The target is a bacterial bifunctional deaminase-reductase C-terminal domain-containing protein from Bacilli, and the sequence used here may be just one domain of it. The site combines a largely hydrophobic patch of beta strands with helices and loops that supply aromatic side chains, acidic residues and available backbone groups.

Target sequence: MTVKLFIASTLDGYIATKEESLQWLFDVEGEGDNGYGAFYSDIGTIIMGKKTYDWLEKEQAGQWPYSDKTSYILTHQKISSTDNIVFIDKEKLTELSVNFADTDKNIWVVGGGEVIKLFIENHWVDELQVTIAPVLLGDGISLFPSGNYKEKLQLIDTKIYGQFVELHYLVKK

Starting minibinder, 64 residues: SDRPPVEALAGNFLAANSIFRANFGGGSPSDEEIDAAIERNAGDAQAVVLLRLVRDYYRRLRAR

Predicted starting complex, target first:
Amino acid sequence: MTVKLFIASTLDGYIATKEESLQWLFDVEGEGDNGYGAFYSDIGTIIMGKKTYDWLEKEQAGQWPYSDKTSYILTHQKISSTDNIVFIDKEKLTELSVNFADTDKNIWVVGGGEVIKLFIENHWVDELQVTIAPVLLGDGISLFPSGNYKEKLQLIDTKIYGQFVELHYLVKK
Amino acid sequence: SDRPPVEALAGNFLAANSIFRANFGGGSPSDEEIDAAIERNAGDAQAVVLLRLVRDYYRRLRAR
Repeated sequence: MTVKLFIASTLDGYIATKEESLQWLFDVEGEGDNGYGAFYSDIGTIIMGKKTYDWLEKEQAGQWPYSDKTSYILTHQKISSTDNIVFIDKEKLTELSVNFADTDKNIWVVGGGEVIKLFIENHWVDELQVTIAPVLLGDGISLFPSGNYKEKLQLIDTKIYGQFVELHYLVKK
Repeated sequence: SDRPPVEALAGNFLAANSIFRANFGGGSPSDEEIDAAIERNAGDAQAVVLLRLVRDYYRRLRAR
């Protein structure tokens, strides 16, 4: 079981415009589901921040998109958990991190950017599946903002989905 | 830092690309077209989530 980042980016390393537009992604000719279904089928656990949870909850009219998985929501607030949506603080997340390797299925760190940065800085990310769109955006919201997270990567696979290229890296520990 | 939810969902947006193109091809669907697509996909919880995110995206885009 591994901790995975699965995300799309422009060739120049952005995930959205500064206006939060993702039109660049919708304009790309892909293929099938761009590898999402195969990726998602191997996930048992999802980790996200409270802002991401709040947005999903607001938009979904009571339908949780990851109902077949366990979702951990990182927050300092005391919120009652359900069977499949578990609210944890940073201390509990650190306790869970000791046992990330012990489950049968992989862990997907969905975001937001603060949660992704936290995972990279703690060296908890094992694999990166980054799909590159054939777009130069010039400016925007960075996939990997400036920071102190030097990592060496090993390429283990590439896949082409129309005009997308998925890069699959292991993080060298 | 305070990051928009859309960056958190960029991995889901690979699936949203496929749903978007399957239902709309190209262009800029209206709210009515997106609502119809949500109804067509009502038996697929993931598709409904992604189409609602697409709807929110276009609502924000058009409000600017």

The binder docks mainly through helices 1 and 3. On helix 1, L14 reaches the target's strands, N17 hydrogen bonds to its backbone, and F20 lies against target F26. Helix 3 meets target F26, W55 and their surroundings. All structures and binding outcomes here come from computation, and none has been measured. Each step makes a swap in the baseline, meaning the best design so far.

Step 1 is L14->E, and predicted binding is weaker. The leucine sits against target F6, A8, T131 and F164 on the strands, and its backbone hydrogen bonds to target N34. Glutamate touches target F6, I7 and A8 but loses N34, T131 and F164. The likely cost is burying a carboxylate, which prefers water, in a mostly nonpolar pocket. Leucine stays.

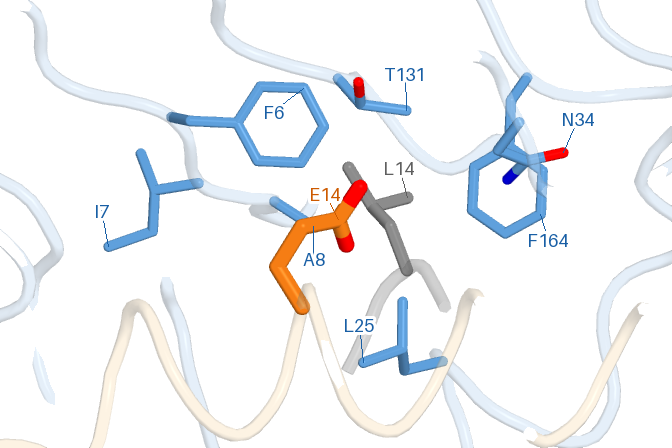
L14->E among target residues including F6, A8 and F164, with the old side chain gray, the new one orange and the target blue. Throughout, dashed lines are the polar contacts of just the one model drawn; only those that persist from model to model count as bonds in the text.

Step 2, P5->L, makes predicted binding much stronger. The helix 1 proline rests on target W55, whereas leucine has no lasting target contact, so the benefit looks indirect. Binder A8 now meets W55, binder R3 reaches target I141, and binder G11 forms a backbone-to-backbone hydrogen bond with target V110, while some older helix 1 contacts fade. Proline restricts the backbone and lacks an amide hydrogen, so removing it plausibly lets the helix seat differently. This becomes the baseline.

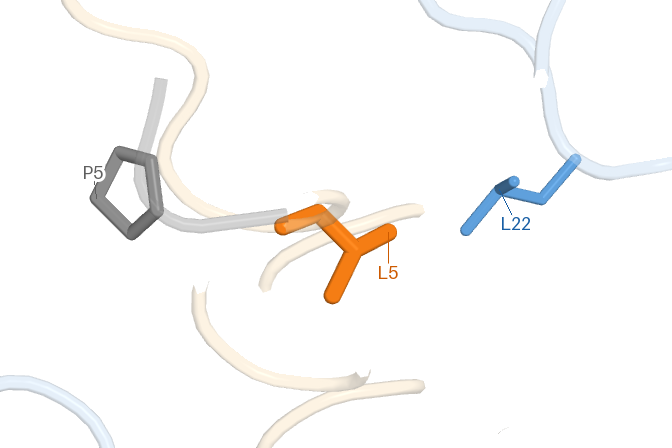
P5->L near target L22, with the old binder superimposed on the new pose.

Step 3 tries A45->P, with no real change in predicted binding. Either residue at this helix 3 position touches target Q63, and the other contacts hold. The proline is tolerated but is not carried forward.

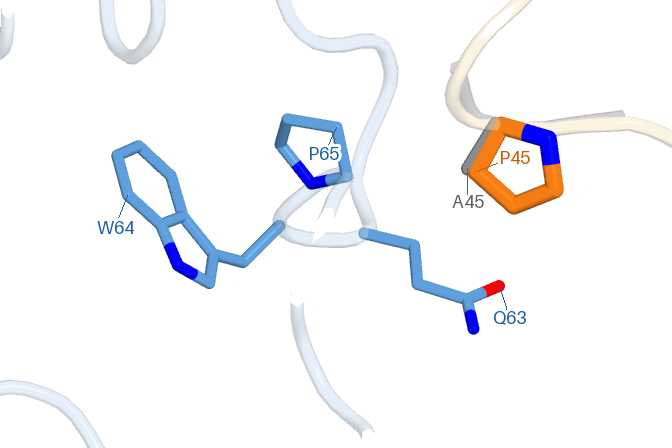
A45->P beside target Q63, W64 and P65.

With L53->V in step 4, predicted binding stays about the same. Valine reaches target W55 and E59 from helix 3 just as leucine does, which suggests that a shorter hydrophobic side chain is enough to cover this surface. The baseline keeps L53.

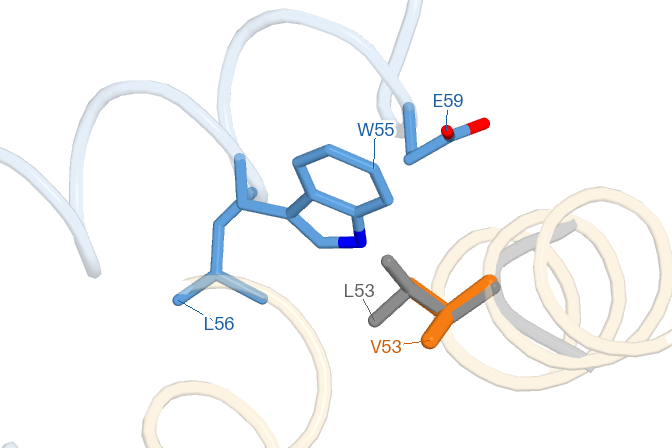
L53->V with target W55, L56 and E59.

Step 5, F20->Y, leaves predicted binding essentially unchanged. Both rings lie against target F26, and the tyrosine hydroxyl finds no hydrogen bond partner on the target. Phenylalanine is retained.

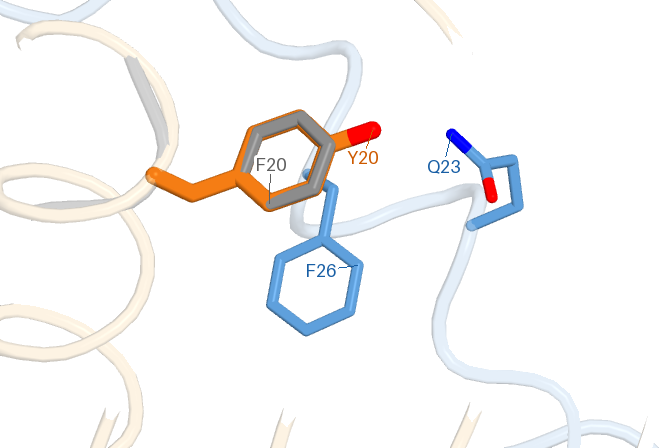
F20->Y next to target Q23 and F26.

Step 6 is N17->A, and predicted binding is much weaker. The asparagine hydrogen bonds to target N34 and to the backbone of target L25 and V28, while also touching L25 and F164. Alanine keeps only the L25 contact. A side-chain amide can both donate and accept hydrogen bonds, and here it probably ties helix 1 to several parts of the target at once, which a methyl group cannot do. Binder R21 also loses its bond to the backbone of target D27. The swap is dropped.

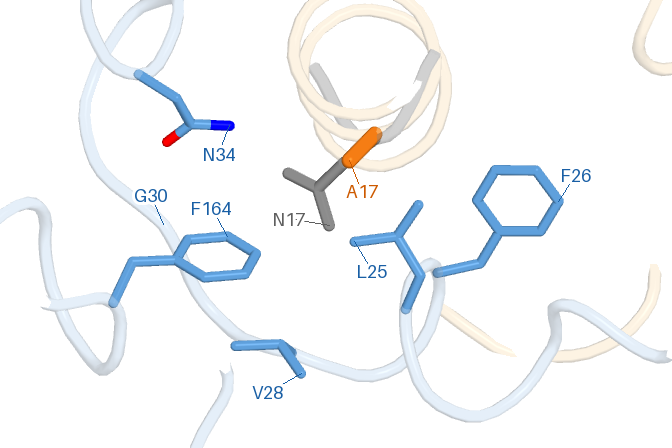
N17->A among target L25, V28, N34 and F164.

In step 7, F20->R gives far weaker predicted binding. Arginine still touches target F26 and even adds a hydrogen bond to its backbone. However, a flexible, charged chain is probably a poor substitute for one aromatic ring against another. The other end of helix 1 suffers too, as binder R3, V6 and A8 lose target I141, I15 and W55, respectively. An extra hydrogen bond does not guarantee a better interface, and F20 stays.

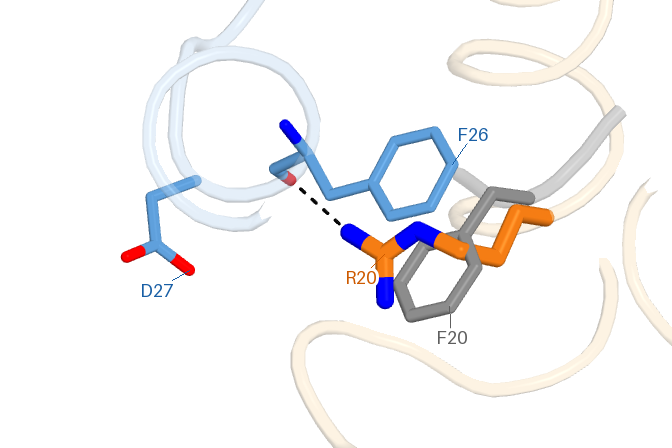
F20->R beside target F26 and D27.

Step 8 makes the swap R64->K, and predicted binding holds level. The arginine at the binder's C-terminus hydrogen bonds to the backbone of target E19, while lysine makes no persistent contact. A bond from a presumably mobile chain end seems to be worth little. The baseline is unchanged.

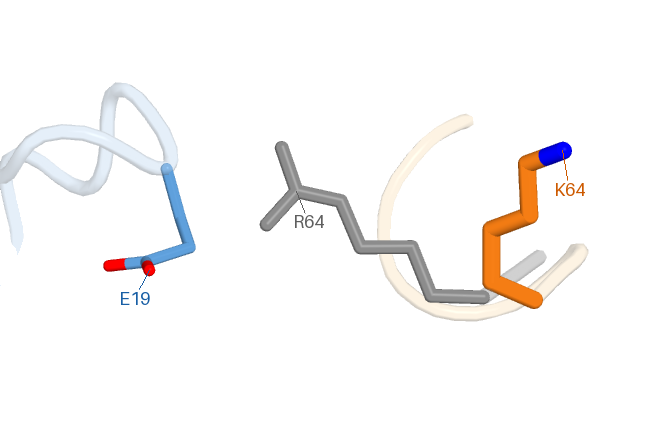
R64->K near target E19.

For step 9, binder A8->V, predicted binding is about the same. The helix 1 alanine touches target W55, and valine extends that to target T52 and L56. Meanwhile the binder's N-terminus rearranges around target E20, and binder P4 loses W55. These gains and losses may cancel, and alanine is kept.

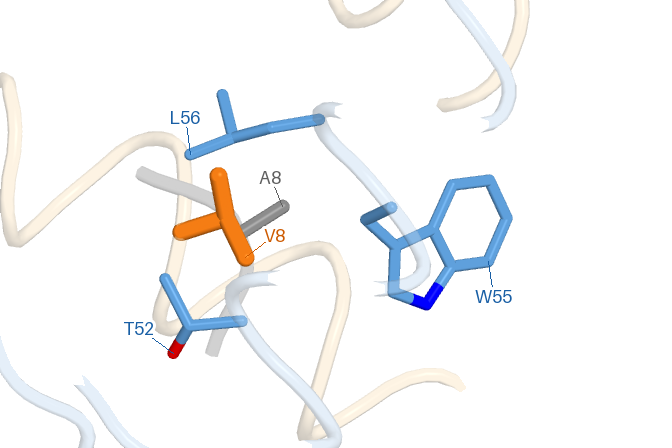
Binder A8->V with target T52, W55 and L56.

Step 10 is A15->H, and predicted binding is stronger. Both residues contact target Y36 from helix 1, but an imidazole ring can offer the tyrosine more surface than a methyl group, which may account for the gain. Elsewhere, binder E7 picks up target K51 and binder A10 picks up target G111, while binder L9 and Y57 stop packing against target L22, so the contacts do not settle the cause. H15 joins L5 in the baseline.

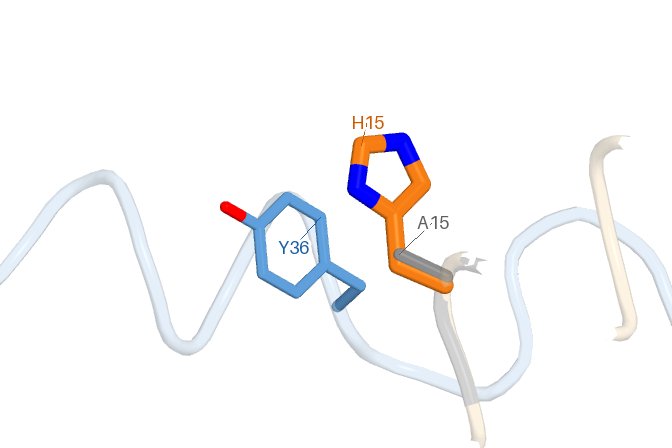
A15->H beside target Y36.

R21->M, in step 11, makes little difference to predicted binding. The helix 1 arginine hydrogen bonds to the backbone of target D27 and V28 and lies along V28 and E29. Methionine retains only the E29 contact. Those bonds therefore look dispensable, unlike the ones binder N17 makes a turn away, perhaps because water replaces them more easily. R21 remains.

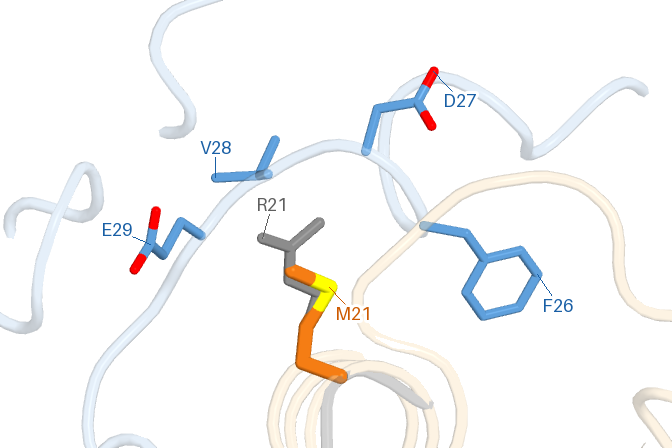
R21->M along target F26, D27, V28 and E29.

Step 12, L53->K, weakens predicted binding. In this baseline the leucine contacts target E59. Lysine lies against target W55 instead and forms no salt bridge with the glutamate, while binder E7 loses its contact with target K51 and its backbone bond to T52. Since valine is tolerated here, the position seems to prefer a nonpolar side chain despite the nearby acid. Lysine is not kept.

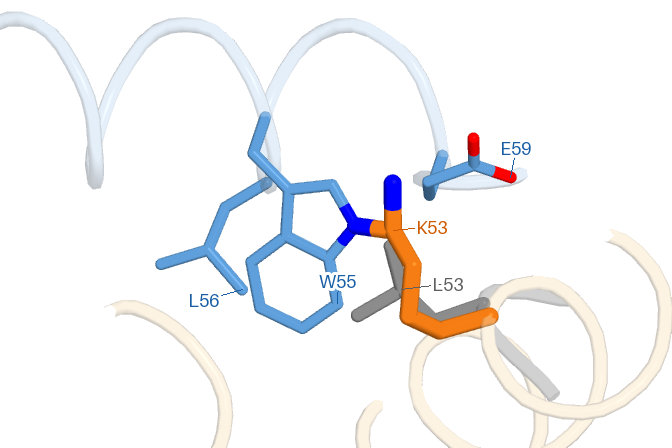
L53->K with target W55, L56 and E59.

Step 13 tries F20->Y with H15 present, and predicted binding is comparable to the baseline. The ring contact with target F26 survives, and contacts elsewhere reshuffle, several around target L22, with no evident net effect. The baseline keeps phenylalanine.

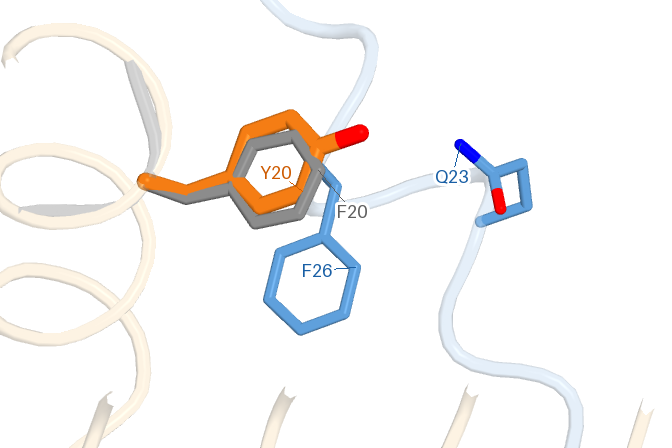
F20->Y with target Q23 and F26.

In step 14, E7->D leaves predicted binding roughly where it is. Both acids on helix 1 touch target K51 and bond to target T52 through the binder backbone, but the shorter aspartate loses the side-chain hydrogen bond to T52. That bond may be minor, or new backbone bonds from binder L5 and V6 to target E20 may compensate. E7 stays.

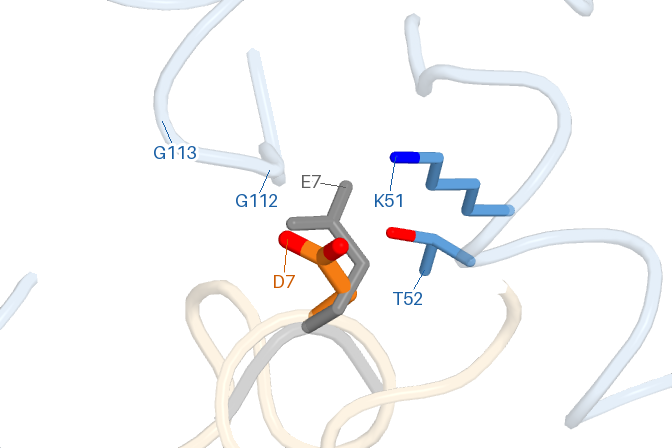
E7->D among target K51, T52, G112 and G113.

Step 15 is R60->Q, with no appreciable shift in predicted binding. The helix 3 arginine sits near target K58, another positive charge, and glutamine removes that pairing without making a stable contact of its own. Any repulsion is probably well screened by solvent. The swap is not adopted.

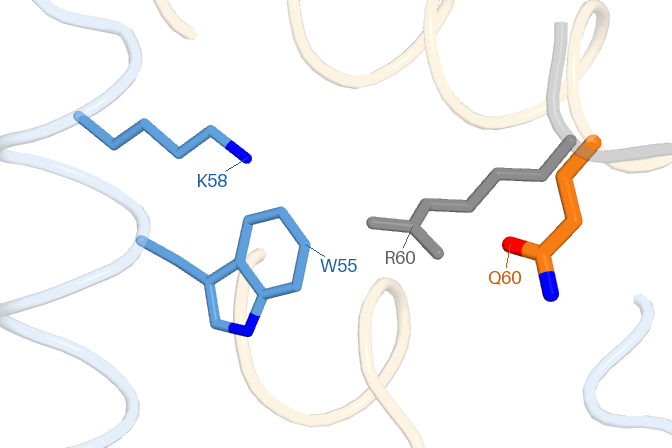
Binder R60->Q near target W55 and K58.

With G11->S in step 16, predicted binding is again similar. The helix 1 glycine bonds backbone to backbone with target V110, while serine touches V110 and bonds to its backbone through the hydroxyl. There is apparently room for a small side chain, but trading one bond for another brings no clear advantage. Glycine remains.

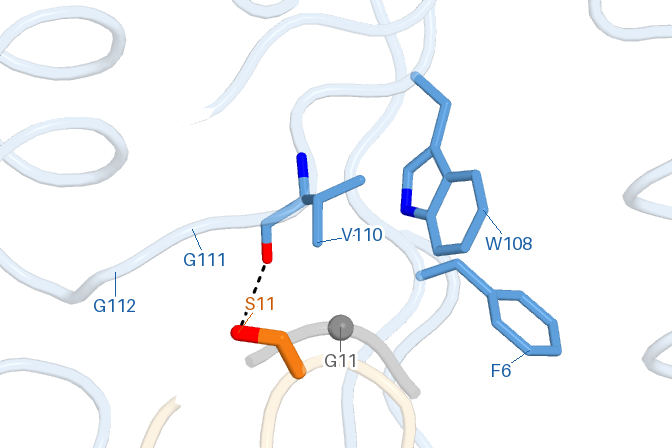
G11->S among target F6, W108, V110, G111 and G112.

Step 17 repeats A45->P on the current baseline, and predicted binding is effectively unchanged. As before, proline simply takes over alanine's contact with target Q63, and it is left out.

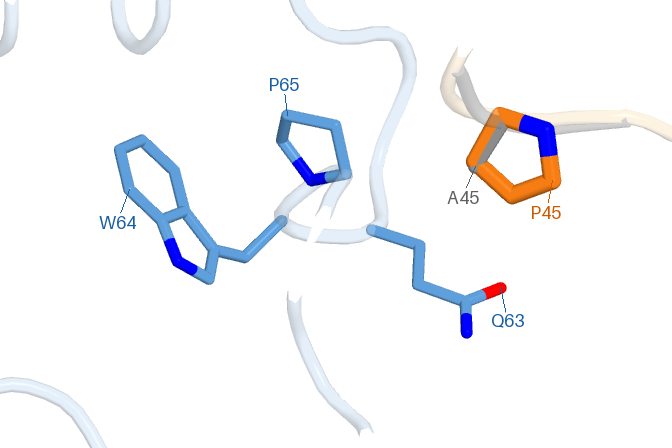
A45->P with target Q63, W64 and P65.

Step 18 is F13->G, and predicted binding comes out stronger. The helix 1 phenylalanine contacts target A8, I15, L22, W24 and L25, whereas glycine only grazes L25. Near the N-terminus, binder D2 gains a backbone hydrogen bond to target E20, though their negative charges come close, and binder P4 moves from target W55 to K51. The contacts do not explain the improvement, since losing hydrophobic packing and putting glycine in a helix are both usually costly. One possibility is that the bulky ring crowds the site. G13 enters the baseline.

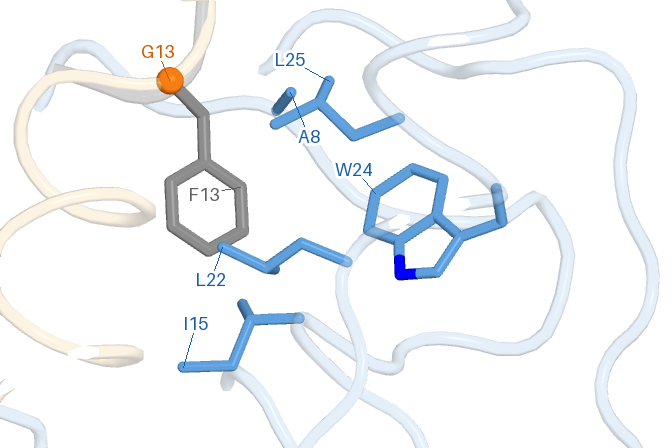
F13->G among target A8, I15, L22, W24 and L25.

Step 19 puts F20->Y into the G13 baseline, and predicted binding stays about level. Tyrosine again rests on target F26 as phenylalanine does, supporting the idea that the ring is what matters. F20 is retained.

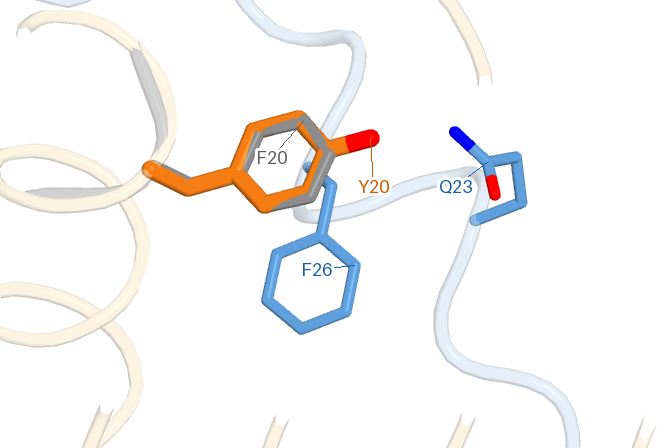
F20->Y alongside target Q23 and F26.

The best design overall is P5->L/F13->G/A15->H, with a confidently modelled interface and much stronger predicted binding than the start.

Final sequence: SDRPLVEALAGNGLHANSIFRANFGGGSPSDEEIDAAIERNAGDAQAVVLLRLVRDYYRRLRAR

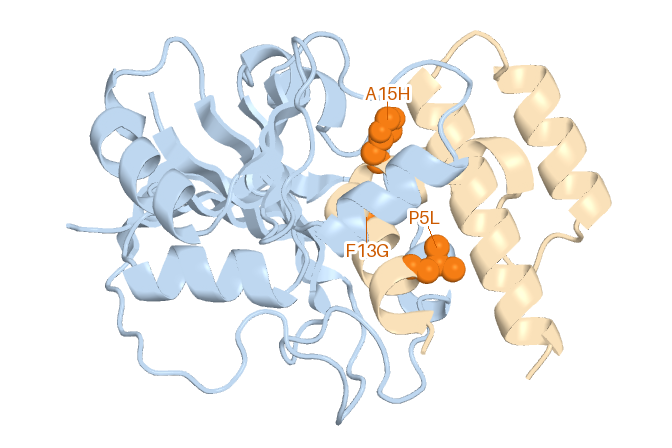
The whole final complex, with the target pale blue, the binder pale orange and the side chains that differ from the start as orange spheres.

For this target, the predictions favor a binder anchored through helix 1. It should have a hydrophobic side chain at position 14 for the pocket around target F6 and F164, an asparagine at 17 to bond with target N34 and the backbone of L25 and V28, and an aromatic ring at 20, either phenylalanine or tyrosine, against target F26. On helix 3, leucine or valine at 53 suits the surface formed by target W55 and E59.

The predictions also prefer leucine to proline at binder position 5, probably for its effect on the backbone, and histidine to alanine at 15, beside target Y36. Glycine outranks phenylalanine at 13, although the reason is uncertain and no intermediate size is tested. Binder positions 7, 8, 11, 21, 45, 60 and 64 tolerate the swaps tried without benefiting from them. What the predictions advise against is stripping the amide from position 17, or putting charge where nonpolar packing serves, as with glutamate at 14, arginine at 20 and lysine at 53.